# Editing a nanobody against a DUF1636 protein

Our target was a DUF1636 domain-containing protein from Alphaproteobacteria, possibly just one domain of it.

Here is the target sequence: MAGRVAVCIGCEGGTALADALGTKMEVERAHCMNACARPVCLSVREEGKAAYLFGDVDPSLAGEVEVFLGLYDAAKKGIITDARALERLRFKLIGRIPA

And here is the starting binder, a 126-residue nanobody: QVQLVESGGGSVQAGGSLRLSCAASGNIDDFLDMGWFRQAPGKEREGVAALNLIFNFAYYADSVKGRFTVSLDNAKNTVYLQMNSLKPEDTALYYCAARYSGESPDWTRPSAYDYWGQGTQVTVSA

Modelled complex:
């Protein structure tokens, strides 16, 4: 199974981010329910693993999202503690939700 | 319910060092950030340094970068702020704060923090 990336397209910039990510990975397009204080938001989740939510993400971070997805897929329970490879994306974390 | 208790404040001459501690009681597993704010008389509360507990990296205000270091002792549920090369401008009441997941990655917003300590005074004399 692989992690699923969802991008909020209900906020400004969301479609552009989803398009940029879509060249690298499968992207689910979703509407945020007022979670767009710092658009664009995206989530990465897989059943049985922790889920991650990022905000203030722009298309220039698409490569870092791809790196995160690789780490996430390799992580047994989705727990990632060494995020140095994520560059600026690590500073965009909003939260981690337990499995 | 989490309680945060600061210690380690005091008076020091410019150029000196202090180490602040923030002991957390209760479950800290779900926190996004734990860190330090400060407030000088007549000024707004400002972010000093914080530790992202999920990805284990530190944020610093530009004014303290290179002089202050934030760290965590997981076994003691305690966050530290090592303050070196102190300046009179660092004089303030220092607060420990912690936040859960939010709508913004901005670590510097006091309104985003869910728990606060009572503060410990740091005074740096010329």
């Amino acid at each position: 199974m692989a992690g699923r990336v969802a991008v909020c397209i209900g906020c400004e910039g969301g479609t552009a981010l989803a398009d940029a990510l879509g060249t690298k990975m499968e992207v689910e397009r979703a509407h945020c329910m007022n979670a767009c204080a710092r658009p664009v938001c995206l989530s990465v989740r897989e059943e049985g693993k922790a889920a991650y939510l990022f905000g203030d993400v722009d298309p220039s971070l698409a490569g870092e999202v791809e790196v995160f997805l690789g780490l996430y897929d390799a992580a047994k329970k989705g727990i990632i503690t060494d995020a140095r490879a994520l560059e600026r994306l690590r500073f965009k974390l909003i939260g981690r939700i337990p499995a | 319910q989490v309680q945060l208790v600061e210690s380690g404040g005091g008076s020091v001459q410019a150029g000196g060092s202090l180490r602040l501690s923030c002991a957390a009681s209760g479950n800290i597993d779900d926190f996004l950030d734990m860190g330090w704010f400060r407030q000088a008389p007549g000024k707004e509360r400002e972010g000093v340094a914080a530790l992202n507990l999920i990805f284990n990296f530190a944020y610093y205000a530009d004014s303290v970068k290179g002089r202050f270091t934030v760290s965590l002792d997981n076994a003691k549920n305690t966050v530290y702020l090592q303050m070196n090369s102190l300046k009179p401008e660092d004089t303030a009441l220092y607060y420990c704060a912690a936040r859960y997941s939010g709508e913004s990655p901005d670590w510097t917003r006091p309104s985003a923090y869910d728990y606060w300590g009572q503060g410990t005074q740091v005074t740096v004399s010329a």

The site combined hydrophobic and aromatic target residues, including Y52, F54, F68, I80, L86, F91, L93 and I94, with the charged R38, D56, R90 and R96. The binder met it with all three CDR loops. Numbering runs sequentially along each chain and follows no antibody scheme.

Every structure and binding outcome here was predicted by computer, and none was measured. Each variant was built on, and compared with, the best design up to that point, which I'll call the working design.

## 1. F57L

The binder with F57L was predicted to bind more avidly than the starting design. In CDR2, leucine lay against target R90 and F91, just as phenylalanine had, keeping that contact hydrophobic. Elsewhere, binder G102 gained a backbone hydrogen bond to target R38, while binder N56 lost its bond to the target T81 backbone and binder P105 left target K92. That trade offered no clear explanation, but we kept the edit.

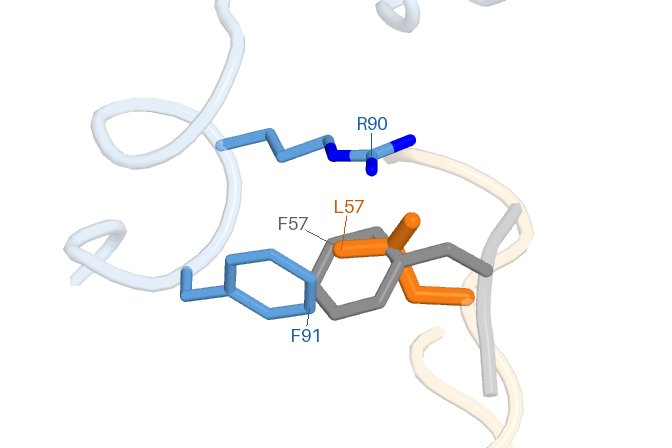
F57L beside target R90 and F91, with the old side chain in gray, the new one in orange and target residues in blue. The close-ups each come from a single predicted structure, whose polar contacts are dashed; the description keeps to bonds found in a majority of the models.

## 2. E103L

In this binder, E103L reduced predicted binding. In CDR3, the glutamate had rested on target A37, whereas the leucine made a backbone-to-backbone hydrogen bond with it. Binder P105 regained target K92, but binder G102 lost its bond to target R38, perhaps the costlier change. We kept the glutamate.

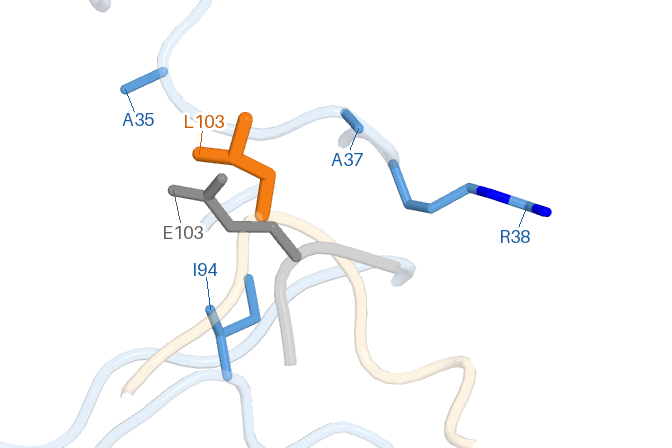
E103L with target A35, A37, R38 and I94.

## 3. G102N

The predicted effect of G102N was much weaker binding. The backbone of this CDR3 glycine had hydrogen-bonded to target R38 and to the backbone of target I94. With asparagine, no reliable complex emerged. Glycine fits tight spaces and unusual backbone angles, and this close approach probably needed one or both. The glycine stayed.

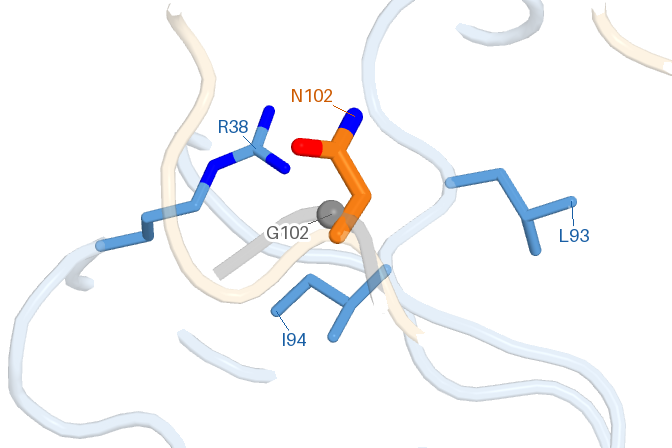
G102N with target R38, L93 and I94.

## 4. S101N

Adding S101N was expected to make binding weaker. The CDR3 serine had only grazed target I94, and asparagine merely brushed I94 and G95. Binder P105 picked up target G55 and K92, but binder G102 again lost its bond to target R38. The larger side chain may have nudged the loop, and we left it behind.

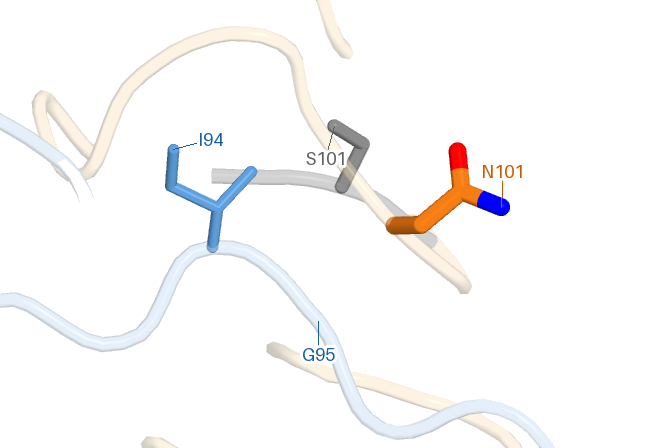
S101N with target I94 and G95.

## 5. S104D

The binder with S104D was predicted to bind more avidly than the working design. Neither serine nor aspartate at this CDR3 position made lasting contact with the target, so the contacts didn't explain the gain. Aspartate might have steadied the loop or complemented the site's arginines from a distance. The working design now carried F57L+S104D.

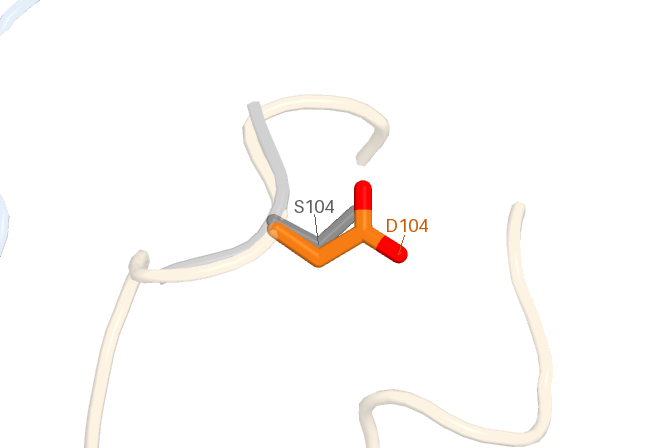
S104D, with no target residue close enough to be drawn.

## 6. P105E

P105E sharply reduced computed binding. The CDR3 proline had leaned on target R38, and glutamate did too. You might expect an acid to suit an arginine, but it also came close to target D56, and repulsion between those negative charges was a plausible cause. We kept the proline.

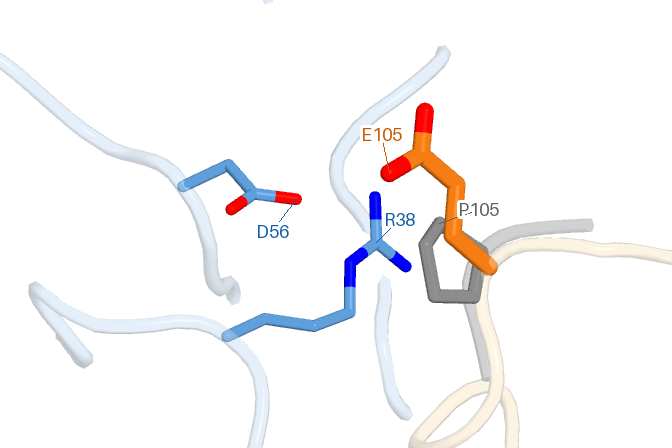
P105E with target R38 and D56.

## 7. L57F

The predicted effect of L57F was stronger binding. Phenylalanine covered target R90 and F91, as leucine had, while binder F55 picked up target I80 and binder N56 recovered its bond to the target T81 backbone. The ring may have seated CDR2 better.

Notice that this reversed our first edit, and both directions were favored. The preference might have depended on binder D104, or reflected variability in the predictions. We accepted the reversal, leaving S104D as the working design's only edit.

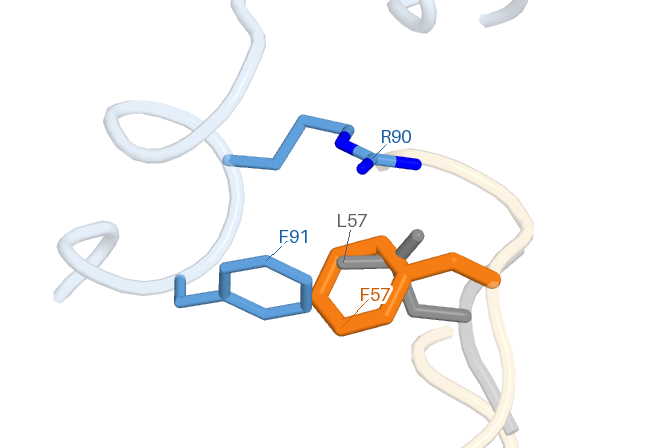
L57F with target R90 and F91.

## 8. P105E

Adding P105E, now with binder F57 restored, was predicted to make binding much weaker. Where proline had rested against target R38, glutamate gave no dependable pose to inspect. The penalty had thus appeared in both backgrounds, consistent with an acid being unwelcome near target D56. Proline remained.

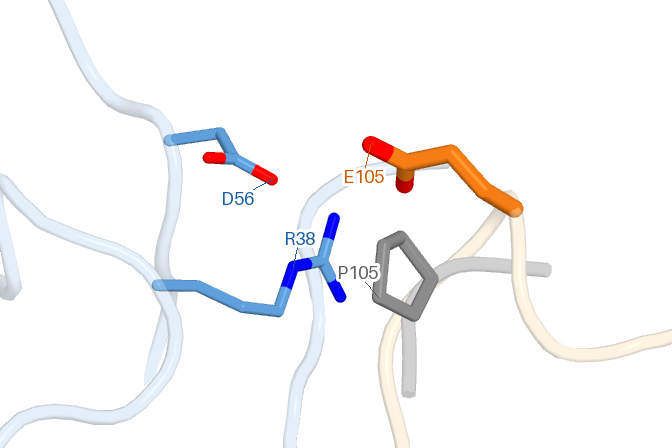
P105E laid onto the earlier design's pose, with target R38 and D56.

## 9. P105R

The binder with P105R was expected to bind about as avidly as the working design. Arginine kept proline's contact with target R38 and formed a salt bridge with target D56, but it also brought positive charge close to R38, and binder F55 lost target F68. These effects may have cancelled. The proline ring seemed replaceable, pointing to charge as glutamate's problem, but with no gain we retained it.

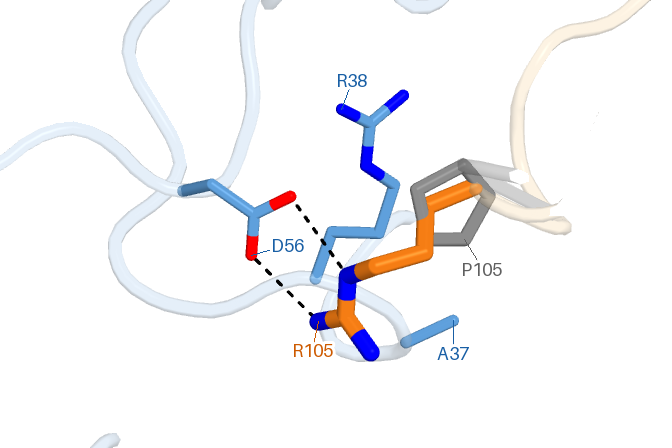
P105R with target A37, R38 and D56.

## 10. I54Y

I54Y greatly reduced modelled binding. Tyrosine touched target L93 and R96, as the CDR2 isoleucine had, but neighboring binder F55 lost contact with target F68. The bulky ring may have disturbed that neighbor's fit. We dropped the edit.

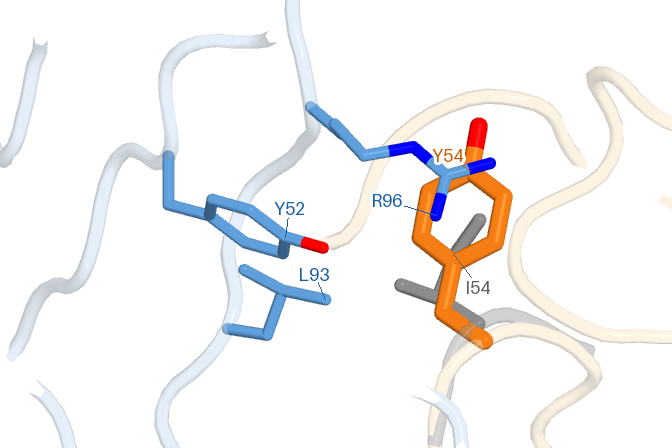
I54Y with target Y52, L93 and R96.

## 11. F55T

The expected effect of F55T was far weaker binding. This CDR2 phenylalanine had nestled among target Y52, F54, F68, I80, A83, L86, R90 and L93, a largely hydrophobic pocket. With threonine, the binder couldn't be placed confidently. Presumably a small, partly polar side chain couldn't fill that space, and we kept phenylalanine.

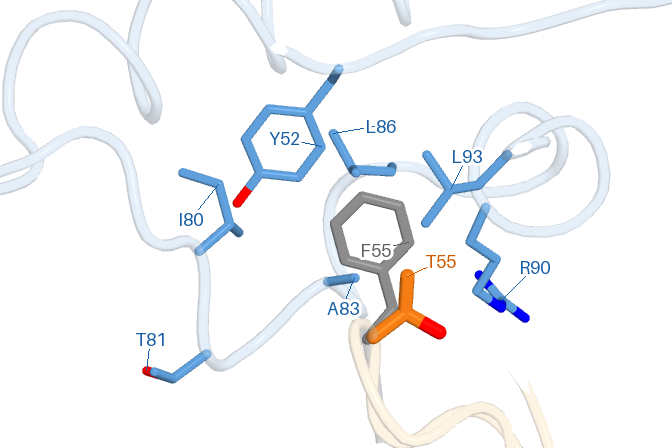
F55T with target Y52, I80, T81, A83, L86, R90 and L93.

## 12. L32G

Adding L32G was expected to make binding much weaker. The CDR1 leucine had pressed against target L93, while glycine held no consistent contact. Binder I54 gained target G95, but binder Y59 lost target F91 and binder E103 lost target A37. Those scattered losses suggested that leucine also supported the surrounding loops, and it stayed.

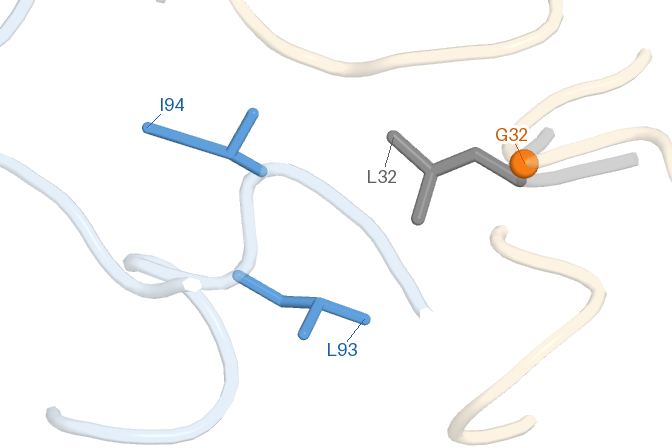
L32G with target L93 and I94.

## 13. I54L

The binder with I54L was predicted to bind less avidly than the working design. Leucine kept isoleucine's contacts with target L93 and R96. That arginine even gained a backbone hydrogen bond from binder D29 and a salt bridge with binder D30. The contacts didn't account for the decline, though isoleucine's branching may simply have fitted better. We kept isoleucine.

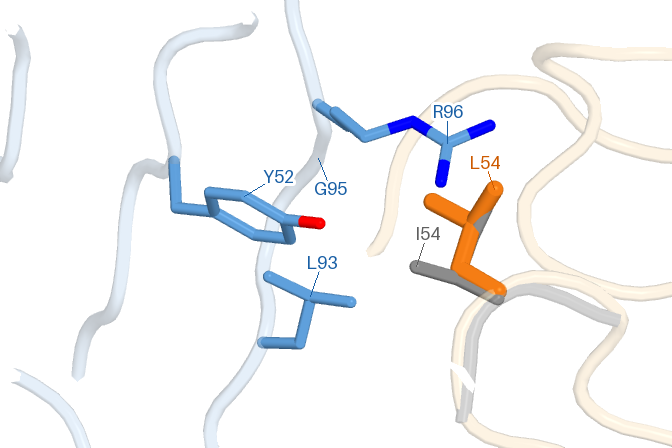
I54L with target Y52, L93, G95 and R96.

## 14. F57R

In this binder, F57R cut predicted binding severely. Phenylalanine had lain on target R90 and F91, and with arginine no trustworthy pose was found. Losing a hydrophobic surface while adding positive charge beside R90 could explain that. We discarded the variant.

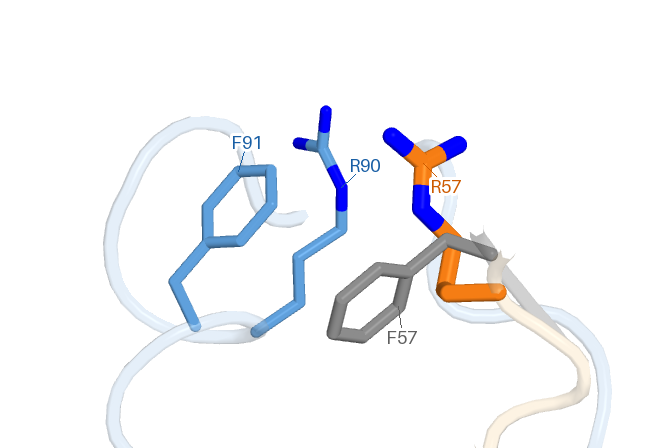
F57R with target R90 and F91.

## 15. I54E

The computed effect of I54E was much weaker binding. Glutamate still touched target L93 and R96 and added a salt bridge with R96, while binder N56 lost its bond to the target T81 backbone. The salt bridge apparently couldn't repay the cost of putting a charge against hydrophobic L93. Isoleucine stayed.

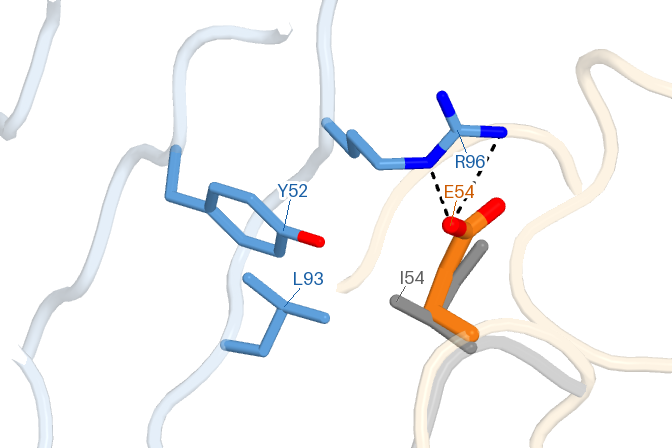
I54E with target Y52, L93 and R96.

## 16. F55Y

Adding F55Y was predicted to make binding far weaker. Tyrosine differs by just a hydroxyl, yet where phenylalanine had filled the pocket around target Y52, F54 and F68, it gave no convincing complex. The pocket probably lacked room or a hydrogen-bond partner for that group. We kept phenylalanine.

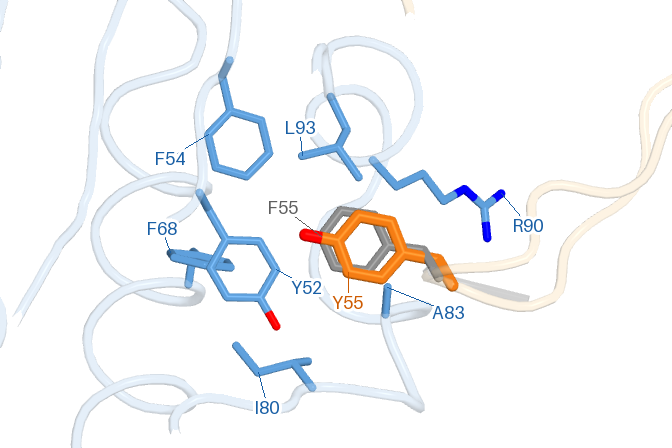
F55Y with target Y52, F54, F68, I80, A83, R90 and L93.

## 17. N56D

The binder with N56D was expected to bind about as avidly as the working design. The CDR2 asparagine had hydrogen-bonded to the target T81 backbone, whereas aspartate made no persistent contact, and binder F55 lost target I80. Those contacts therefore seemed dispensable. With nothing gained, asparagine remained.

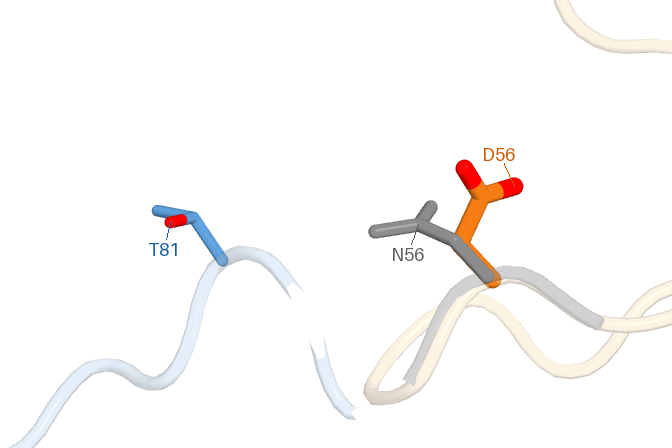
N56D with target T81.

## 18. F57P

F57P strongly reduced computed binding. Proline still touched target R90 and F91, but binder F55 lost target I80, binder N56 lost its bond to target T81, and binder E103 lost target A37. Proline's constrained backbone may have reshaped CDR2 and shifted the binder. We set it aside.

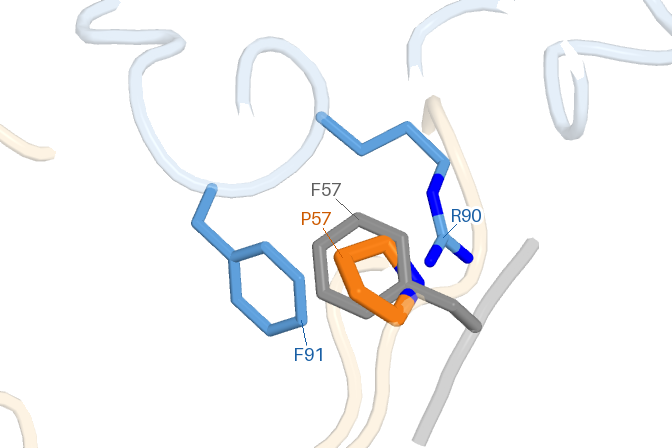
F57P with target R90 and F91.

## 19. F57W

The predicted effect of F57W was much weaker binding. Tryptophan met target R90 and F91, like phenylalanine, while binder N56 lost its bond to target T81. Since N56D had lost that bond at little cost, excess bulk was the more plausible explanation. Phenylalanine stayed.

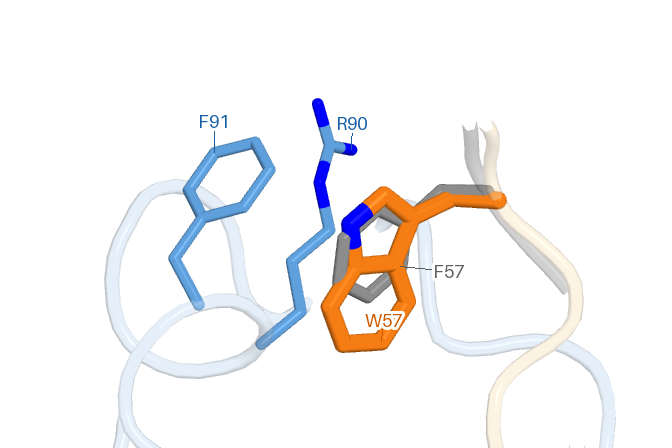
F57W with target R90 and F91.

## What this target wanted

The best design overall differed from the start by S104D alone. It had a confidently modelled interface and was predicted to bind far better, although the edited residue made no steady contact with the target.

Here is its sequence: QVQLVESGGGSVQAGGSLRLSCAASGNIDDFLDMGWFRQAPGKEREGVAALNLIFNFAYYADSVKGRFTVSLDNAKNTVYLQMNSLKPEDTALYYCAARYSGEDPDWTRPSAYDYWGQGTQVTVSA

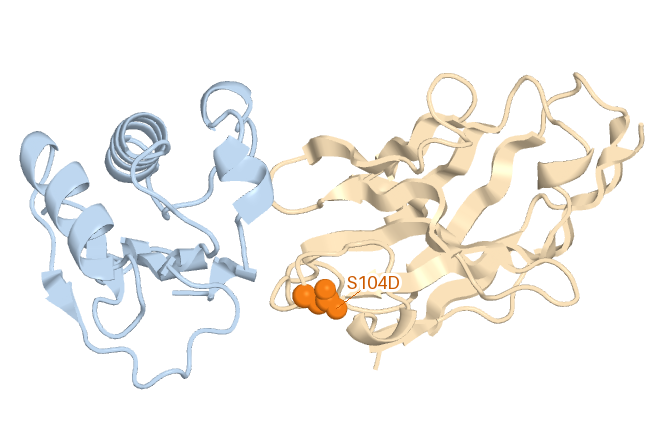
The whole final complex, with the target in pale blue, the binder in pale orange and the S104D side chain as orange spheres.

The predictions favored a closely fitted hydrophobic core: binder F55 in the target's pocket, I54 against target L93 and R96, and L32 against target L93. Over target R90 and F91, binder position 57 suited a medium-sized hydrophobic side chain, with phenylalanine preferred to leucine once D104 was present. Binder N56 mattered less.

In CDR3, they favored glycine at 102 for backbone bonding to target R38 and I94, flanked by serine at 101 and glutamate at 103. They preferred aspartate at 104 and accepted proline or arginine at 105.

They argued against a side chain at binder position 102, an acid at 105 near target D56, and removing the side chain at 32. They also disfavored a smaller or more polar residue at 55, charge or extra bulk at 54 or 57, and proline at 57. Around this core, predicted binding seemed to depend more on shape than on added salt bridges.